Side-chain recognition between a minibinder and a Bacillaceae transposase

The target, a transposase from Bacillaceae or possibly one domain of it: MSKLTELYKQAETLNDEIPGELAKKIRVYAEIMQVLGRYHAAAINDYGQAYSARKMAFAQAVIDTPGTGVVKEAQAEIACNPLRMKEAEAEADKERWRNAKESTAEIINALKKQLETLQMEYNNAGK

The starting design, a minibinder of 64 residues: MNDIEKIAARLSELPPSEQADRLREAFRRLARFLSNPDNVFPGSEIIRLGDEFDDALIAAFIKE

Backbone model:
């Protein structure tokens, strides 16, 4: 089980209406943000590697294919097409992790505001 | 040998010419950027370096 899956399960068990548990949930989401940041960085690297592979395959095909420029370019497009698919997939994964990171930041802000409200209510009730 | 090293070897074998010199330089710049693990993808710099490499490749092998 990945660390990210474990953290989401921990957050799921905590009650938003109990200030102590909500404070803990916020800390769990902060850990989720840190993990998402590492996943985003890894996805950026994977996209860079996919970009590099596509460029190198196109260039290799151009260099190695005999004939006219039209023939060279056609062969290069054939050679790099599956790599364009992998590159698009890697780009989508990079954007997915970026979006997850941004969404989690918004969730943390909302939970912090809820905690402030509950703490005020709790303090008033205890007086 | 990785793909970058294979391309570098092939480009080093090209006969001397202005197009070959430009292609090797464009490739060197792109390869340096791609080999640095600290560089962030994507960005305008990698797009520019990739486009310059493509243009030099076309000039050397596709257009005369």
């Amino acid at each position: 089980m990945s660390k990210l899956t474990e953290l989401y399960k921990q957050a799921e068990t905590l009650n938003d209406e109990i200030p102590g548990e909500l404070a803990k949930k916020i800390r769990v989401y902060a850990e989720i943000m840190q993990v998402l940041g590492r996943y985003h960085a890894a996805a950026i690297n994977d996209y860079g590697q996919a970009y590099s592979a596509r460029k190198m395959a196109f260039a290799q095909a151009v260099i190695d294919t005999p004939g006219t420029g039209v023939v060279k370019e056609a062969q290069a497009e054939i050679a790099c097409n599956p790599l364009r698919m992998k590159e698009a997939e890697a780009e989508a994964d990079k954007e997915r992790w970026r979006n997850a990171k941004e969404s989690t930041a918004e969730i943390i802000n909302a939970l912090k505001k809820q905690l402030e409200t509950l703490q005020m209510e709790y303090n008033n009730a205890g007086k | 040998m990785n793909d970058i090293e294979k391309i570098a070897a092939r480009l080093s074998e090209l006969p001397p010419s202005e197009q070959a010199d430009r292609l090797r330089e464009a490739f060197r710049r792109l390869a340096r950027f791609l080999s640095n693990p600290d560089n962030v993808f994507p960005g305008s710099e990698i797009i520019r370096l990739g486009d310059e490499f493509d243009d030099a490749l076309i000039a050397a092998f596709i257009k005369e």

The site is a helical surface of the target, running roughly from I44 to E77. It offers aromatic rings at Y47, Y51 and F58, nonpolar side chains at M56, A59, V62 and I63, and charges that include K55 and D64. The binder's first two helices gather around target M56, while its third lies along the site from Y51 to E73. All structures here are computed, and every statement about binding rests on a prediction for the interface, with nothing measured. Each variant is made from the baseline, the best design up to that point, and compared with it.

With I4->V, I7->R and F41->N, the binder is predicted to bind far less readily. In the baseline, binder I4 and I7 rest against target M56, I7 also meets Q60, and the loop residue F41 covers G48. The variant cannot be placed reliably on the target, so its contacts are unknown. A charge beside methionine and the loss of a ring over glycine are both plausible costs, but they cannot be separated here.

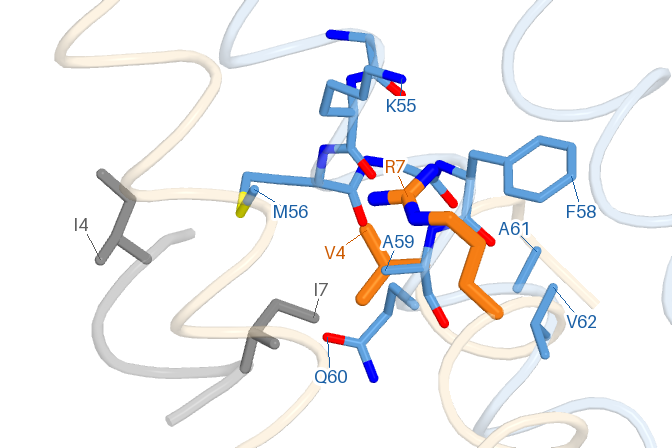
I7->R and I4->V overlaid on the baseline pose near target M56, A59 and Q60, with old side chains gray, new ones orange and target residues blue. Only one of the repeated predictions is pictured each time, with dashes for its possible hydrogen bonds; the text goes by what most predictions agree on, which may be fewer bonds.

Carrying F61->E, the modelled complex appears far less stable than the baseline. Binder F61, on the third helix, lies against target V62 and I63, and no dependable pose emerges with glutamate. Those hydrocarbon side chains could offer a carboxylate nothing in return for the water it would shed, which probably explains the loss.

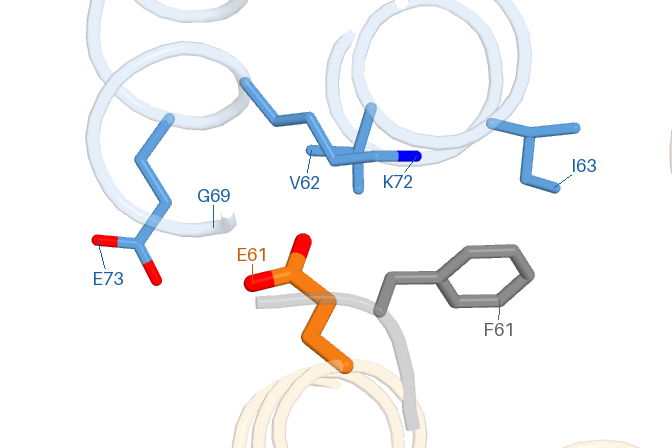
F61->E beside target V62, I63 and K72.

The predicted effect of F53->Y on binding is strongly negative. Binder F53, also on the third helix, touches the small target residue A59. Tyrosine adds only a hydroxyl, yet the binder's position becomes uncertain. The ring may occupy a close-fitting space with neither room nor a hydrogen-bond partner for that group.

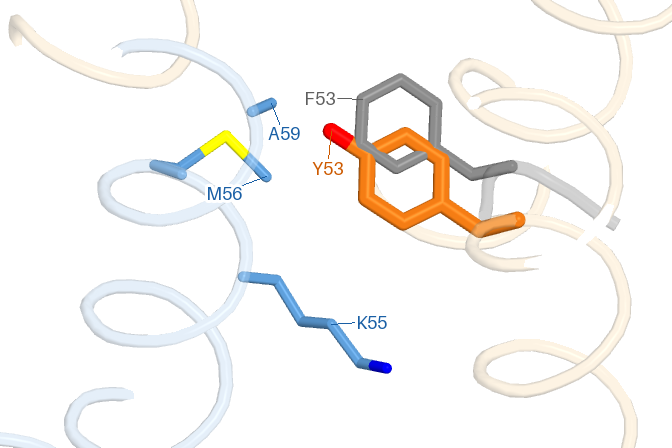
F53->Y near target K55, M56 and A59.

Given D3->L, L34->Y, F53->A and F61->L, the binder is expected to engage the target much less readily. The original residues span the site: binder D3 at target M56, L34 at Y51 and S52, F53 at A59, and F61 at V62 and I63. No convincing arrangement is found. Alanine could leave a cavity where the ring was, and tyrosine could crowd the second helix, but no single change can be blamed.

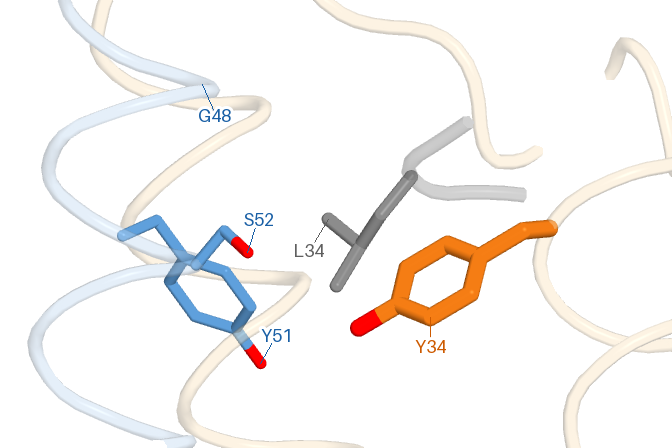
L34->Y laid onto the baseline pose, near target G48, Y51 and S52.

With I7->Q, the computed complex appears much less stable than the baseline. Binder I7 sits on the first helix against target M56 and Q60, and its replacement leaves no trustworthy pose. Glutamine is uncharged, so polarity or extra length seems enough to upset this position, in keeping with the earlier variant containing arginine.

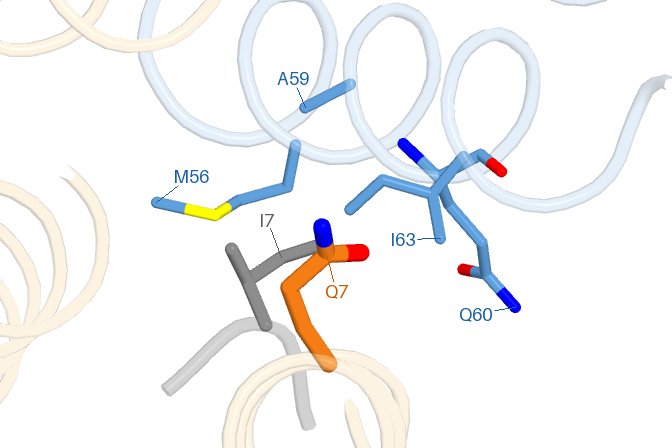
I7->Q among target M56, A59, Q60 and I63.

The effect of I7->V on binding is predicted to be positive. Binder V7 keeps the contacts with target M56 and Q60 and also reaches A59. Valine is branched and nonpolar like isoleucine but one carbon smaller, which may let the helix settle closer. The design with V7 becomes the baseline.

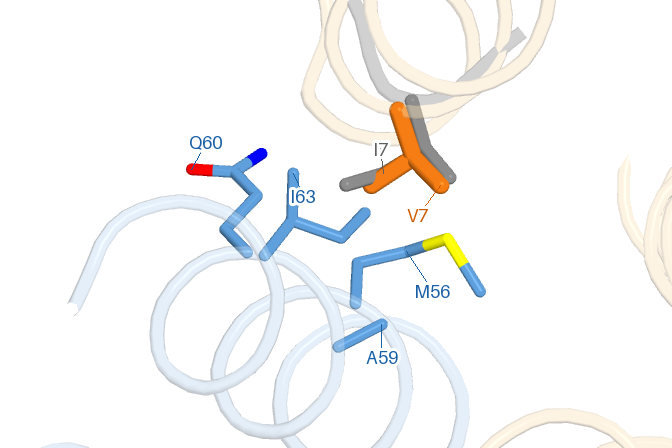
I7->V with target M56, A59, Q60 and I63.

Bearing D3->V, the binder is predicted to bind less readily. Valine touches target M56 just as aspartate does. Elsewhere binder F53 gains contact with M56 while V7 loses A59, an exchange that does not clearly explain the decline. Near the start of a helix, an acidic residue generally suits the backbone better than valine does, and that may matter here. The baseline keeps D3.

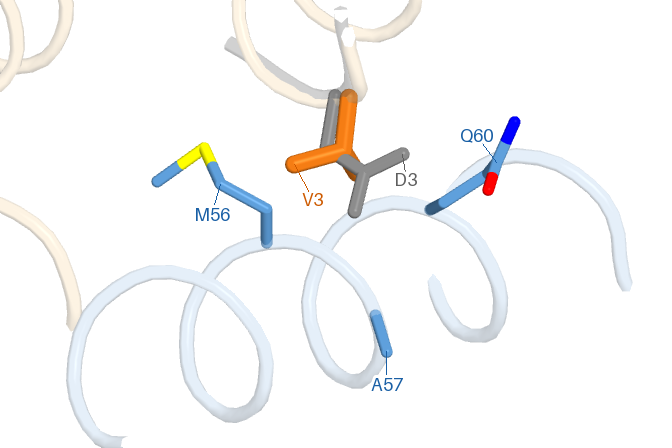
D3->V near target M56, A57 and Q60.

Carrying D3->E, L30->F, G43->T and G50->A, the predicted complex appears more stable than the baseline. Binder E3 only grazes target M56 and Q60, but the other new residues make firmer contact. On the second helix, F30 presses against S52 and M56, where leucine merely brushed M56. On the third, T43 lies against target I44 and hydrogen-bonds to its backbone, where glycine had no lasting partner. A50 turns a faint approach to Y51 and K55 into steady packing.

The surroundings adjust as well. Binder L34 moves from target Y51 to M56, and binder I47 meets target Y47 and Y51, while I4 loosens from M56 and V7 from A59. Filling gaps is a reasonable explanation for the gain, although the credit belongs to the group. All four changes are carried forward.

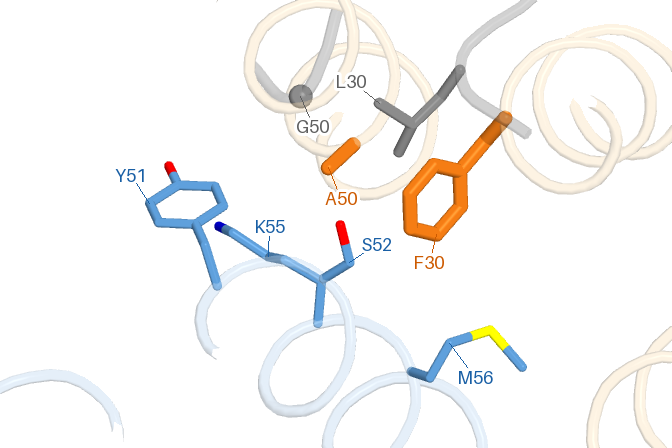
G50->A and L30->F facing target Y51, S52, K55 and M56.

The computed effect of L57->R on binding is sharply negative. Binder L57 nestles among target F58, A59, V62 and I63, a wholly nonpolar group. With arginine the complex has no well-defined geometry, probably because a long, charged side chain cannot fit there and remain hydrated. L57 stays.

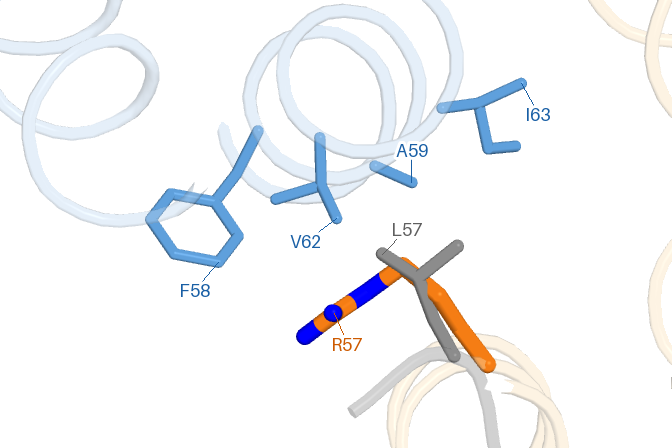
L57->R against target F58, A59, V62 and I63.

With L34->K, T43->N and F61->E, the binder is expected to bind far less readily. In the baseline, binder L34 contacts target M56, T43 holds I44, and F61 meets V62, I63 and now K72. The variant finds no reliable placement. Glutamate at position 61 was already damaging by itself in an earlier baseline and may suffice again, so little can be concluded about the other changes.

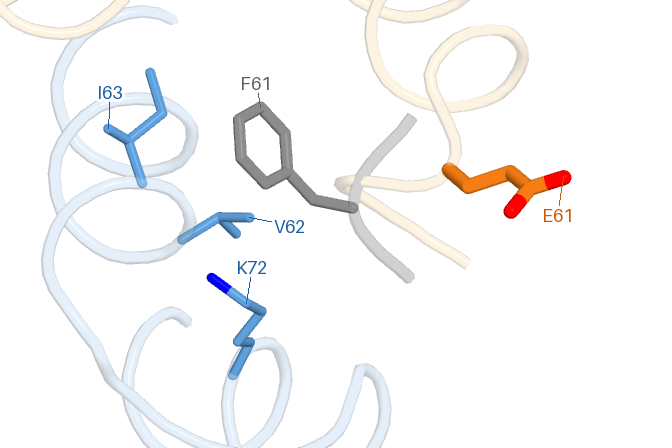
F61->E shown with target V62, I63 and K72.

Carrying E3->W, T43->S and A50->Y, the modelled complex appears far less stable than the baseline, and its pose is unresolved. Binder E3 has little contact to lose. Serine keeps the hydroxyl of T43 but lacks the methyl group that may help it sit against target I44. Tyrosine demands much more space than binder A50 occupies beside target Y51 and K55, so crowding is a likely contributor, though it is not tested alone.

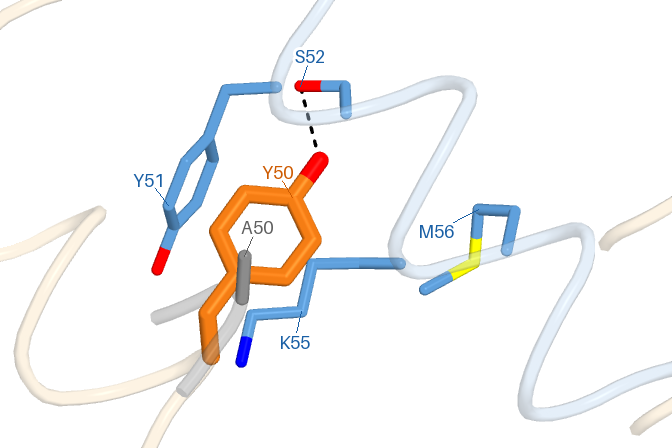
A50->Y near target Y51, S52, K55 and M56.

The predicted effect of F61->L on binding is about neutral. Binder L61 retains target V62 but gives up I63 and K72, and binder L57 also loses I63. Set beside the glutamate result, this suggests that nonpolar cover for V62 matters more than the full reach of a ring. It also makes this change an unlikely sole cause of the earlier loss in which it took part. With no clear gain, the baseline keeps F61.

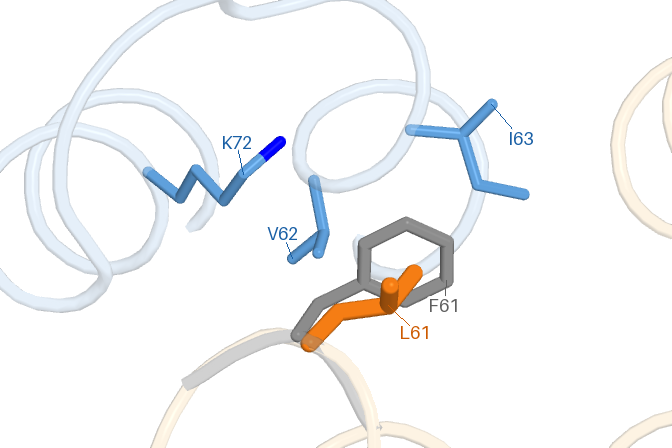
F61->L beside target V62, I63 and K72.

Given E3->H, R10->W, I46->K and D51->W, the binder is predicted to engage the target much less readily. Binder E3 and I46 make only glancing contact in the baseline. Binder R10, however, lies against target I63, hydrogen-bonds to its backbone and forms a salt bridge with D64. Binder D51 hydrogen-bonds to target Y51 and pairs with K55. Tryptophan can supply neither salt bridge, which may be why no credible pose remains, but the individual costs are unknown.

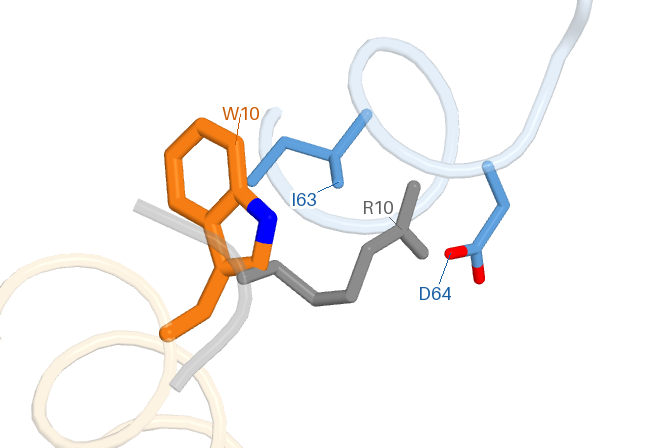
R10->W next to target I63 and D64.

With I47->V, the computed complex appears less stable than the baseline. Binder I47, on the third helix, spans target Y47 and Y51, whereas valine reaches only Y51. The same trimming that helps at binder position 7 seems here to remove the carbon needed to touch the other ring. I47 is retained.

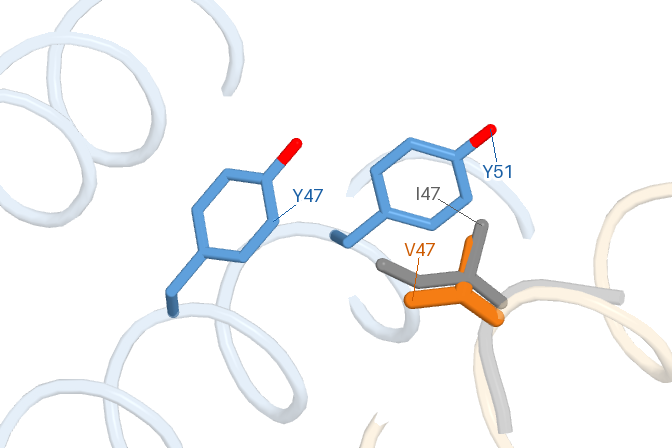
I47->V at target Y47 and Y51.

The effect of I4->V, N39->S and I58->R on binding is predicted to be positive. Binder position 4 skims target M56 before and after, and position 39, in a loop, stays clear of the target. Binder I58 has no steady partner, but R58 lies along target F58 and forms salt bridges with E73 and E77. Arginine suits such a place, since its hydrocarbon stem can cover a ring while its tip meets acids. These contacts are the likeliest source of the gain, though R58 is never tried alone. All three changes enter the baseline.

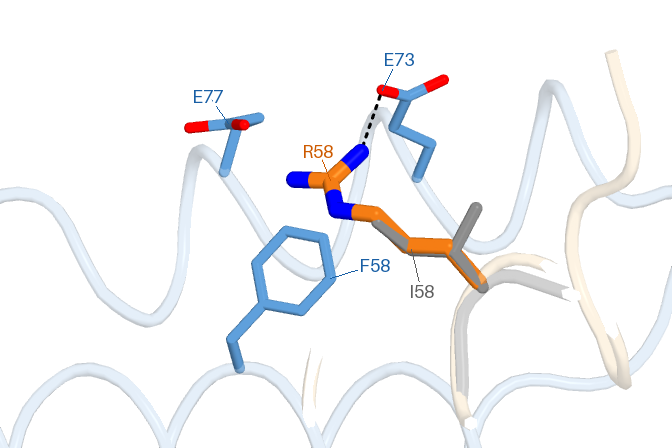
I58->R with target F58, E73 and E77.

Bearing I47->V, L57->H and I62->M, the binder is expected to bind far less readily, and cannot be positioned with any assurance. Valine at binder position 47 is already unfavorable alone. Histidine brings a polar ring to the nonpolar patch around binder L57, echoing the arginine variant. Methionine replaces the branched binder I62, which rests on target F58, G69 and E73. How the loss divides among them is unclear, and none is kept.

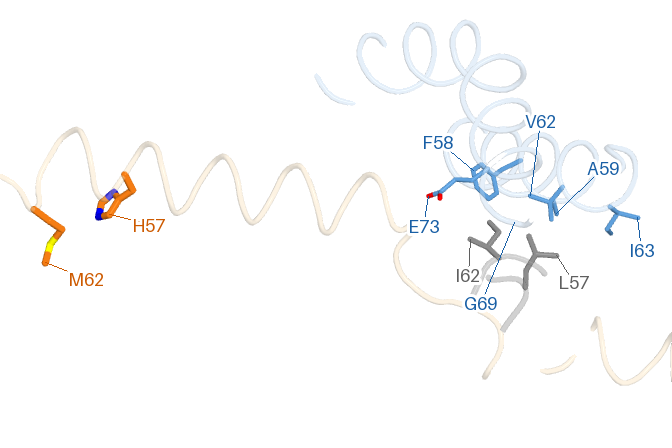
L57->H and I62->M overlaid on the baseline pose, near target F58, A59, V62, I63, G69 and E73.

The best design overall carries D3->E, I4->V, I7->V, L30->F, N39->S, G43->T, G50->A and I58->R. It has a well-defined modelled interface and is predicted to bind far better than the start.

Its sequence: MNEVEKVAARLSELPPSEQADRLREAFRRFARFLSNPDSVFPTSEIIRLADEFDDALRAAFIKE

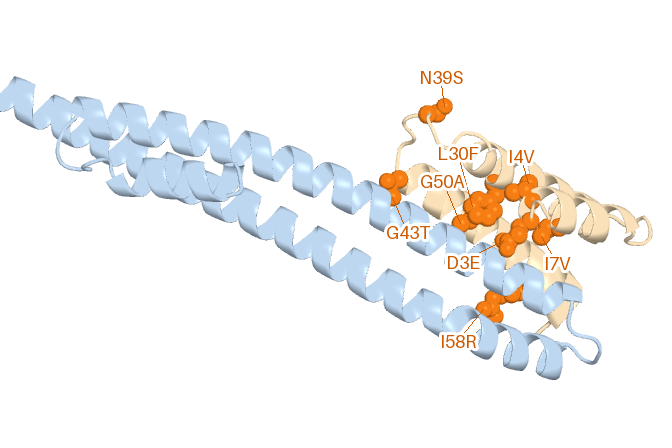
The whole final complex, with the target pale blue, the binder pale orange and side chains that differ from the start as orange spheres.

For this target, the predictions favor closely fitted nonpolar side chains along the middle of the site. Target M56 is best served by a compact valine at binder position 7, accompanied by F27, F30 and L34. The patch from target F58 to I63 takes binder F53, L57 and I62, with phenylalanine or leucine at position 61. Target Y47 and Y51 call for the reach of binder I47, with the small A50 alongside.

Polar groups are favored where they have partners: binder T43 at the backbone of target I44, R10 at D64, D51 and D54 at K55, and R58 at E73 and E77. These assignments rest on modelled contacts and grouped changes, so they are less certain than those tested singly. The predictions argue against glutamine at binder position 7, tyrosine at 53, charge at 57 or 61, and valine at 3 or 47, and more tentatively against bulky rings at 10, 50 and 51.